The target is the mannose-6-phosphate isomerase type II C-terminal domain-containing protein.

Target sequence: MTPFKRNIETFTVERPWGRFEQFTQNEVTTVKLHFIEPNKSLSLQYHNHRDELWHIVSGYPILTIGENKINAKPGDEFMIAKLEKHRIEAKDDVVQLLEISYDNNFDEEDIIRIEDKYGRA

Starting minibinder sequence: LRRLKLSPRDEARLEALRRRNPDLKIKIFPLQSPDDPNAPVMYFVLVVIPDPRLNVVLVAGPFYSVDEAFEAARELVREAKRELARR

Co-folded model of the target and the binder:
């Protein structure tokens, strides 16, 4: 029964803020581990069709969820609903963020960027 | 997505696994579809080597029984320990 079966091979995507590794897609969940470089941030964004669970694996980032800014630490968890704006910003440490997304038809293009330091909005 | 809690018995199982592996972070996330109150619980497993020099994070899921999740957790613990031994 071991090793664990997955519906995809794990892959890595590079972004201006760092990278993510993706472990699953479209088994009603999509699982990613984000690596965010020091002093980098994801865009302020929301999604039309997916909910997300965020678990802080390492680092001490600043989160924006809705209108709230939050100083987070390893072990903290956050639920992010469809249409809820969110952002994670690394401070002096690399941030590792586990994202578990729920969507019956996950689409990487389902993203609305409100603010993007890297010109992708 | 709804974040559920492990039963008290399964929390005790998890704590025992953590106690046997104090060098690792071990977490199990029970999650349920928000769209169907009868949907099966999905379990995800996270095992981390928290040594900043190694930066190893292992993830598995979804599993549809807590026993499968614990089996996977033990496997990821073995993998993490193999990674420690290589370094």

All structures and changes in binding described here are computed predictions, not measurements.

## Design 1: L1N and F44S

The starting binder is the first baseline. L1N changes a loop leucine that touches target M79 and Y102 and makes a backbone hydrogen bond to target D51. F44S removes a ring on binder strand 2 that rests against target T29, V31 and I100.

Predicted affinity falls sharply, and both edits are dropped. No reliable bound arrangement emerges. Trading two hydrophobic side chains for small polar ones probably sacrifices buried surface, though their effects cannot be separated.

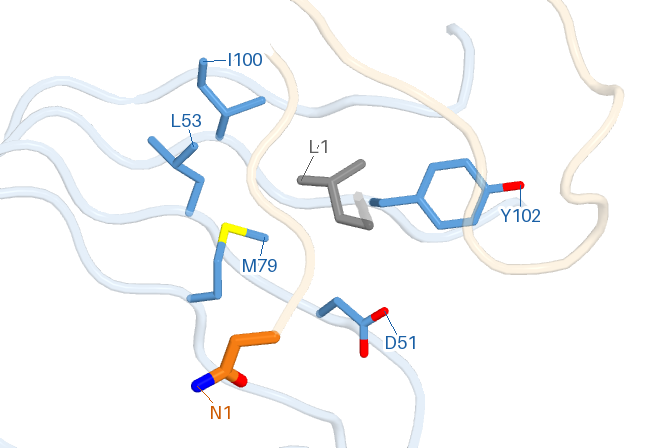
L1N overlaid on the baseline pose, with the old side chain gray, the new one orange, and target D51, M79 and Y102 blue. Each close-up shows one of several predicted models, with close polar atoms joined by dashes; some don't hold up in repeat predictions, and the text doesn't count them.

## Design 2: L46R and E71K

L46R replaces a strand 2 leucine lying against target H55 and L98. E71K reverses a charge on binder helix 2, at a position with no lasting target contact.

The pair is predicted to be strongly deleterious and is discarded. The binder cannot be placed with confidence. The cost of burying arginine's charge beside target L98 is a plausible cause, but E71K may contribute.

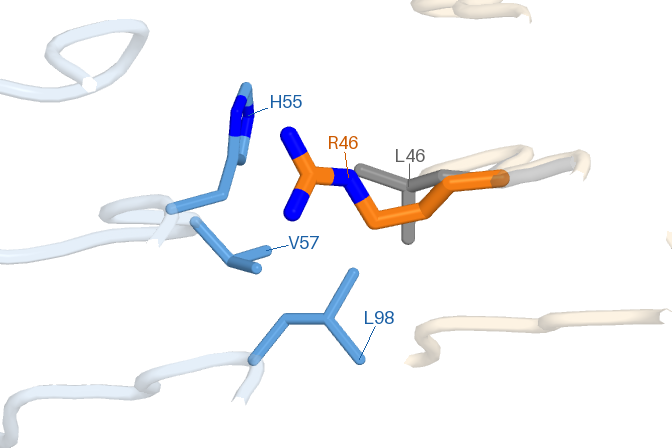
L46R overlaid on the baseline pose, near target H55, V57 and L98.

## Design 3: V57E and P62V

V57E alters a valine on binder strand 3 that meets target L33 and V57. P62V alters a loop proline that only grazes target T29.

Together they are expected to reduce affinity greatly, so the baseline stands. No dependable pose results. Glutamate would likely shed water against the two aliphatic residues without gaining a partner, and losing proline could also reshape the loop.

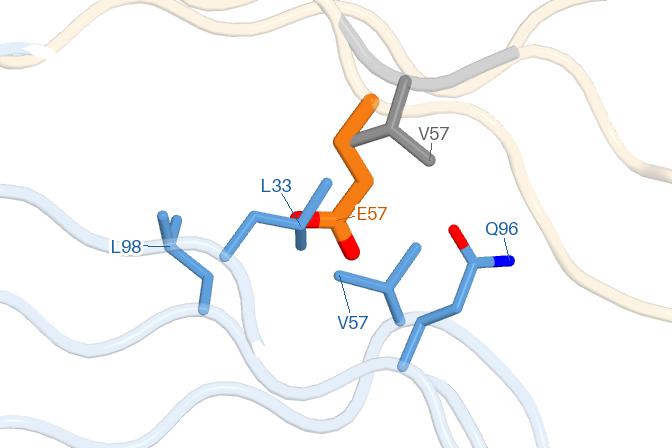
Binder V57E overlaid on the baseline pose, near target L33, V57, Q96 and L98.

## Design 4: F44H

F44H exchanges the strand 2 phenylalanine, which contacts target T29, V31 and I100, for a smaller, polar ring.

The edit is predicted to be beneficial and enters the baseline. Binder H44 stays against target I100 and hydrogen-bonds to target T29, suggesting that histidine suits a spot where a hydroxyl borders hydrophobic surface. Elsewhere, binder R3, F29 and V59 gain contact with target E77, I100 and F23, respectively, while binder K27 loses its salt bridge to target E77.

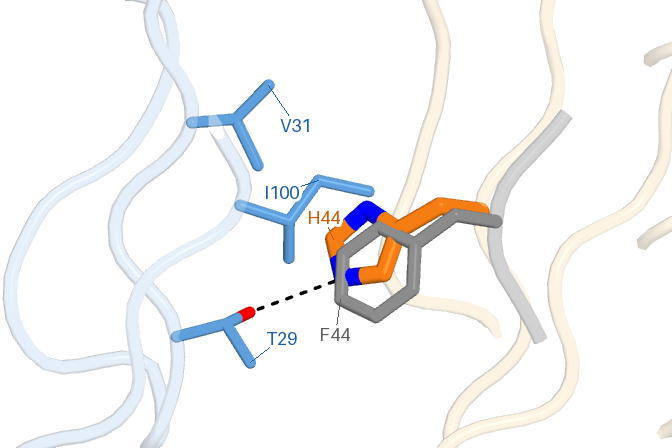
F44H with target T29, V31 and I100.

## Design 5: L1Y and P62E

L1Y enlarges the terminal residue beside target D51, M79 and Y102. P62E replaces the loop proline, which in this baseline touches target E27.

The combination is predicted to destabilize the complex severely and is not kept. Without a trustworthy pose, explanations are tentative: tyrosine may crowd its site, or glutamate may repel target E27.

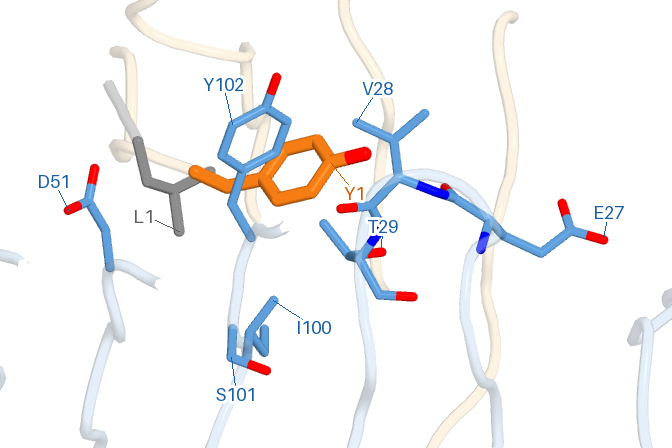
L1Y overlaid on the baseline pose, with target residues including D51, I100 and Y102.

## Design 6: K27L and L46E

K27L removes a charge from binder strand 1, where lysine lies along target H55. L46E adds a charge where leucine meets target L98.

Predicted affinity falls steeply, leaving the baseline unchanged. No convincing complex is obtained. Charges of both signs at binder position 46 have now accompanied large losses, which suggests a need for a nonpolar side chain, although neither is tested alone.

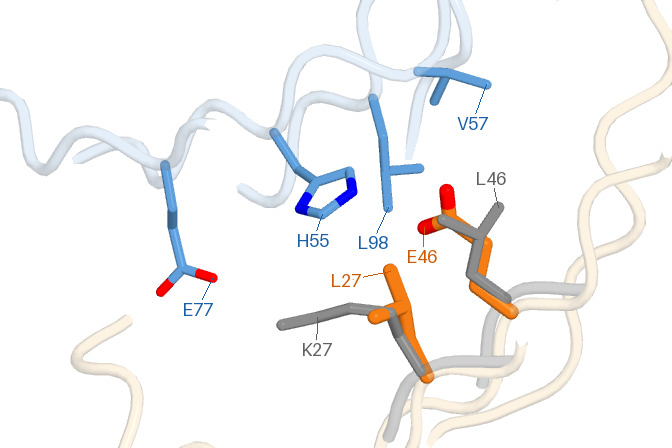
L46E and K27L overlaid on the baseline pose, near target H55, V57, E77 and L98.

## Design 7: P62E

P62E now appears alone, replacing the loop proline next to target E27.

It is predicted to be highly deleterious and is rejected. Again the binder has no well-defined placement. Repulsion between the glutamates is plausible, while loss of proline's backbone constraint would also fit the P62V design. This edit is enough to account for design 5, so the effect of L1Y remains unknown.

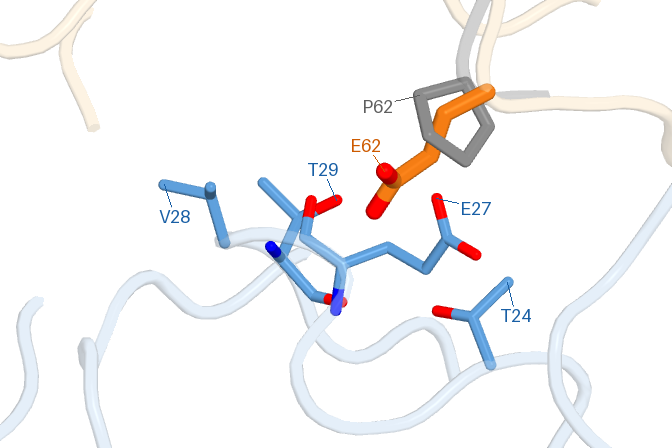
P62E overlaid on the baseline pose, near target T24, E27, V28 and T29.

## Design 8: K25Y and L76F

K25Y replaces a strand 1 lysine with no persistent target contact in this baseline. L76F enlarges a helix 2 leucine that just brushes target T2 and F4.

Predicted affinity rises, and both edits are carried forward. Binder Y25 rests on target H55 and hydrogen-bonds to it, while binder F76 settles against target F4. Each aromatic side chain seems to bridge a gap to a target ring, and either or both could supply the gain.

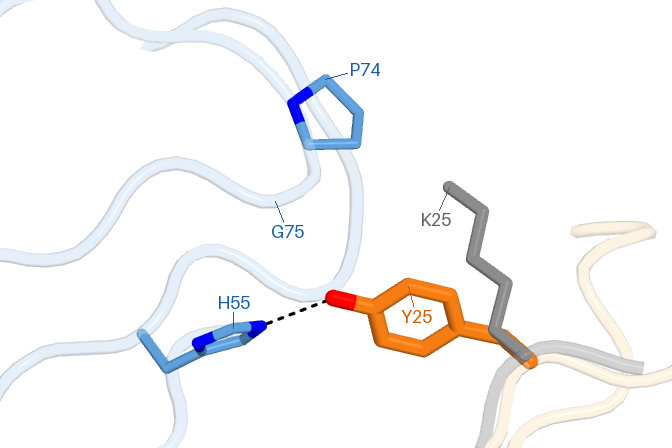
K25Y with target H55, P74 and G75.

## Design 9: R3S and A80G

R3S shortens a loop arginine that touches target L53 and forms a salt bridge with target E77. A80G alters a helix 2 position that makes no consistent contact with the target.

The pair is expected to enhance affinity and joins the baseline. Binder S3 scarcely reaches target E77 and M79, but binder K27 regains its salt bridge to E77, and binder L54 now meets target F35 and Q96. The arginine may have competed with the lysine for one carboxylate, though a role for A80G cannot be excluded.

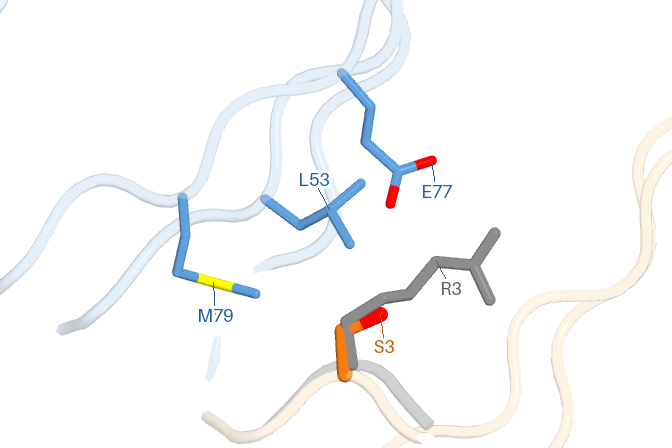
R3S with target L53, E77 and M79.

## Design 10: N55S

N55S shortens a loop asparagine that makes a backbone hydrogen bond to target Q96.

The edit is expected to reduce affinity, so asparagine stays. Serine retains the same bond, and the contacts do not explain the loss.

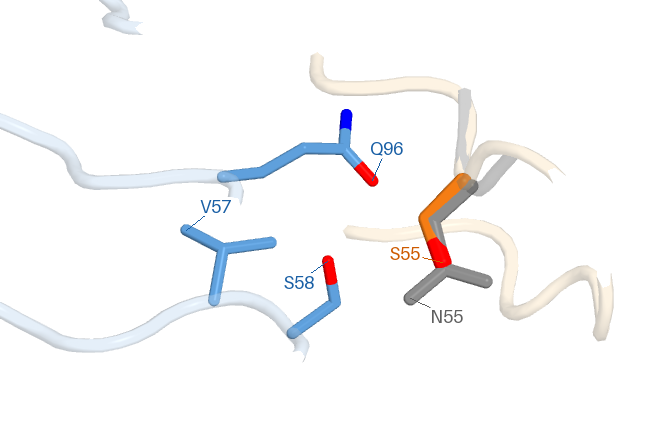
N55S with target V57, S58 and Q96.

## Design 11: L54I

L54I swaps the loop leucine that sits against target F35 and Q96 for its isomer.

Predicted affinity falls substantially, and leucine is retained. Binder I54 has no stable target contact. Binder Y25 also loses its packing against target H55, and binder D35 and N55 lose hydrogen bonds to target Y102 and Q96, respectively, although binder M42 gains contact with Y102. Branching nearer the backbone may distort the loop and shift the wider interface.

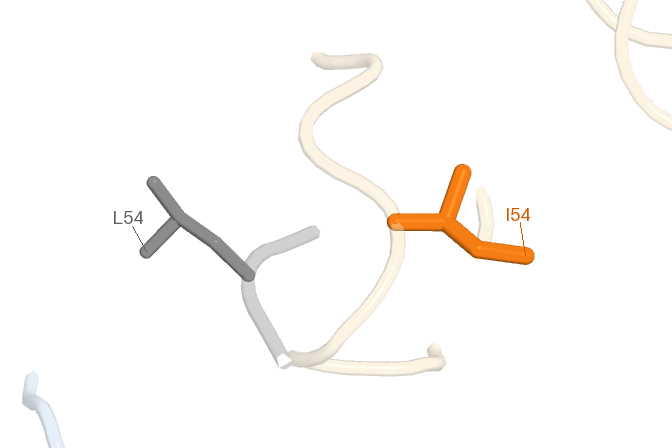
L54I, with the baseline binder overlaid on the new pose and no target residue near enough to draw.

## Design 12: F29Q and L54K

F29Q removes a strand 1 ring surrounded by target L53, H55, E77, L98 and I100. L54K puts a charge where leucine touches target F35 and Q96.

These edits are predicted to destabilize the complex greatly, and neither is kept. The binder adopts a different pose, with its Q29 against target Y102 and its K54 skimming target E21. Losing hydrophobic anchors at two sites probably undermines the original arrangement.

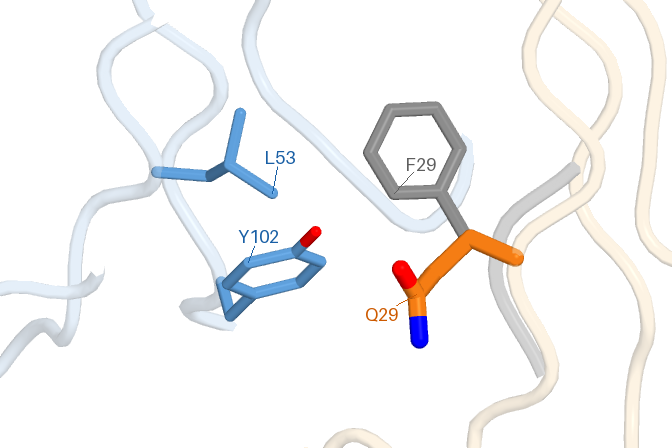
F29Q near target L53 and Y102, with the baseline binder overlaid on the new pose.

## Design 13: A60M

A60M lengthens a strand 3 alanine that contacts target F4.

The edit is predicted to be deleterious, and the baseline holds. Methionine reaches both target F4 and R6, while binder L1, L31 and M42 add packing against target D51, L53 and Y102, respectively. Those gains do not explain the result; perhaps the long, flexible chain fits only with strain.

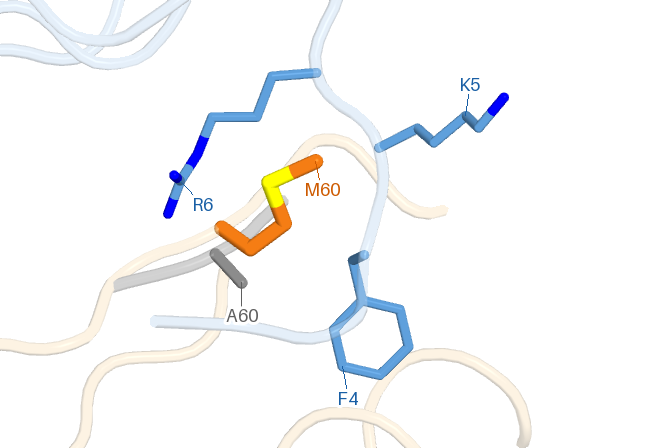
A60M with target F4, K5 and R6.

## Design 14: F29I and F63A

F29I replaces the ring among target L53, H55, E77, L98 and I100 with a branched aliphatic group. F63A trims a loop phenylalanine that touches target F4.

The pair is expected to reduce affinity sharply and is set aside. Binder I29 no longer reaches target E77 or L98, although binder A63 still meets target F4. Target Y102 loses binder S33 and P34 as neighbors and gains binder M42. The smaller side chains probably fill their sites less well, but the loss cannot be assigned to either one.

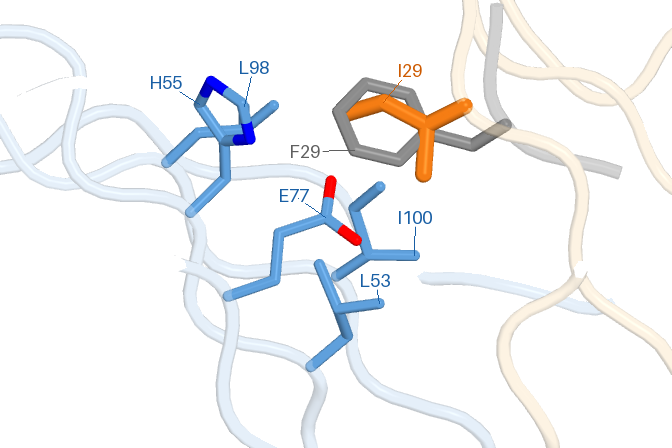
F29I with target L53, H55, E77, L98 and I100.

## Design 15: S33A

S33A removes the hydroxyl from a loop serine that touches and hydrogen-bonds to target Y102.

The edit is predicted to be roughly neutral and is not adopted. Alanine still contacts target Y102, but the hydrogen bonds from binder positions 33 and 35 disappear. They may contribute little because water can substitute for them.

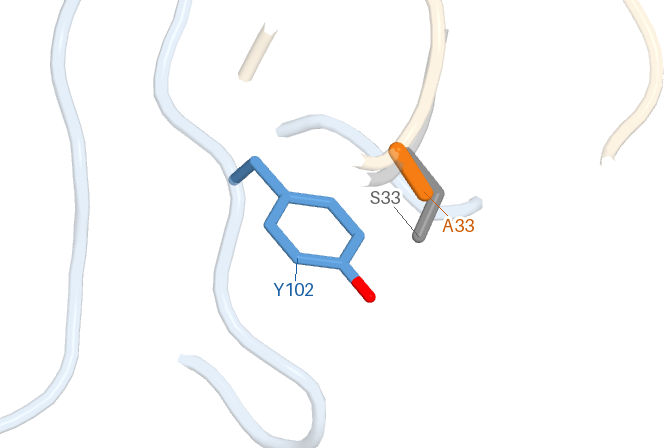
S33A with target Y102.

## Design 16: Y25L and P34E

Y25L replaces the strand 1 tyrosine that lies against and hydrogen-bonds to target H55. P34E replaces a loop proline resting on target Y102.

Predicted affinity falls far below the baseline, and both edits are discarded. The bound arrangement is uncertain. Leucine lacks tyrosine's ring and hydroxyl, and glutamate lacks proline's rigid nonpolar surface, so either could be responsible.

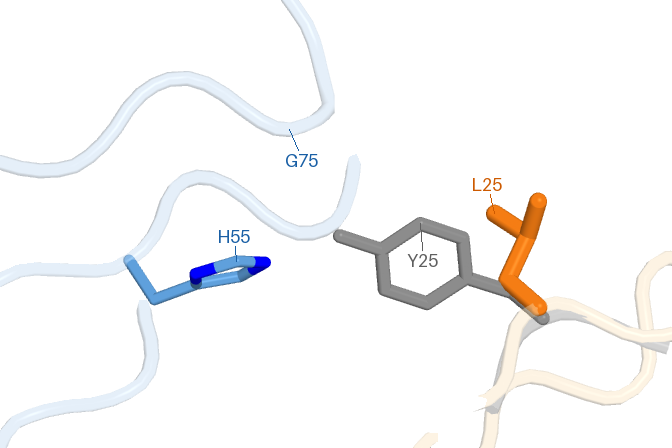
Y25L overlaid on the baseline pose, near target H55 and G75.

## Design 17: H44F and N55D

H44F restores phenylalanine where histidine hydrogen-bonds to target T29 and touches target I100. N55D adds a charge to the loop residue with a backbone hydrogen bond to target Q96.

The combination is predicted to be strongly deleterious and is not retained. Binder F44 contacts target T29, V31 and I100 without the hydrogen bond, while binder D55 keeps its backbone bond. Binder L31 gains target L53, but binder F29 and P62 lose target I100 and E27, respectively. The result agrees with design 4, though N55D may add to the cost.

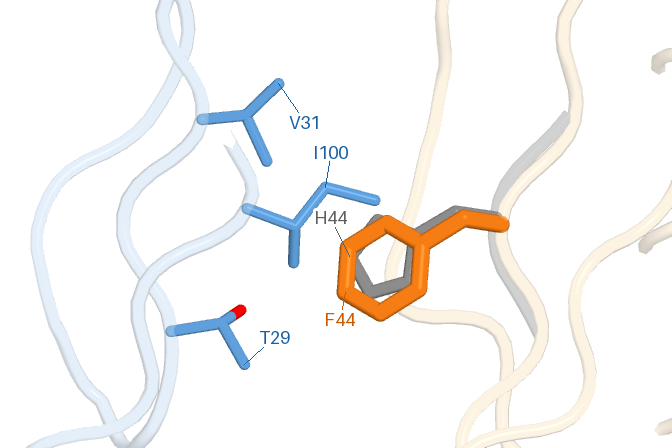
H44F with target T29, V31 and I100.

## The final binder and what the predictions favor

Design 9 is the best overall, carrying R3S, K25Y, F44H, L76F and A80G. Its predicted affinity is far above that of the starting binder, and its interface is modelled with confidence.

Final sequence: LRSLKLSPRDEARLEALRRRNPDLYIKIFPLQSPDDPNAPVMYHVLVVIPDPRLNVVLVAGPFYSVDEAFEAAREFVREGKRELARR

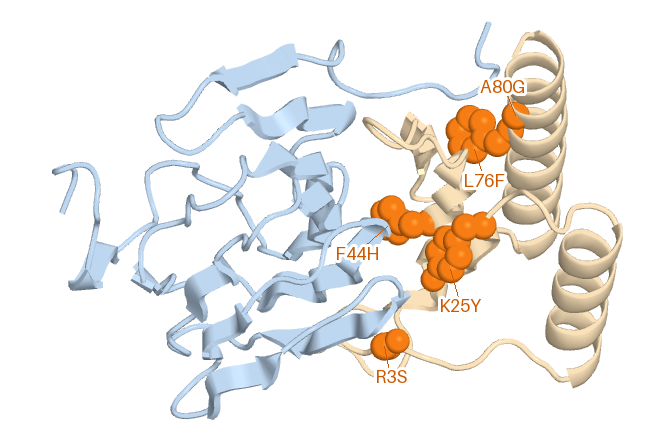
The final complex, with the target pale blue, the binder pale orange, and side chains that differ from the start as orange spheres.

The predictions favor a hydrophobic center on the binder's strands: phenylalanine at position 29 against target L53, L98 and I100, leucine at 46 against target L98, and valine at 57 against target L33. Around it, they favor tyrosine at binder position 25 for target H55, phenylalanines at 63 and 76 for target F4, and a short residue at 3, with lysine at 27 pairing with target E77. These preferences are inferred from paired edits.

Single edits give firmer support to binder H44 beside target T29, binder L54 against target F35 and Q96, binder N55 in the same loop, the small binder A60 against target F4, and binder P62 beside target E27. The hydroxyl of binder S33 appears dispensable.

The predictions disfavor charges in the hydrophobic center, glutamate next to target E27, and replacing interface rings with smaller, nonaromatic side chains. They also argue against assuming that an isomer will fit equally well, or that added contacts mean higher predicted affinity.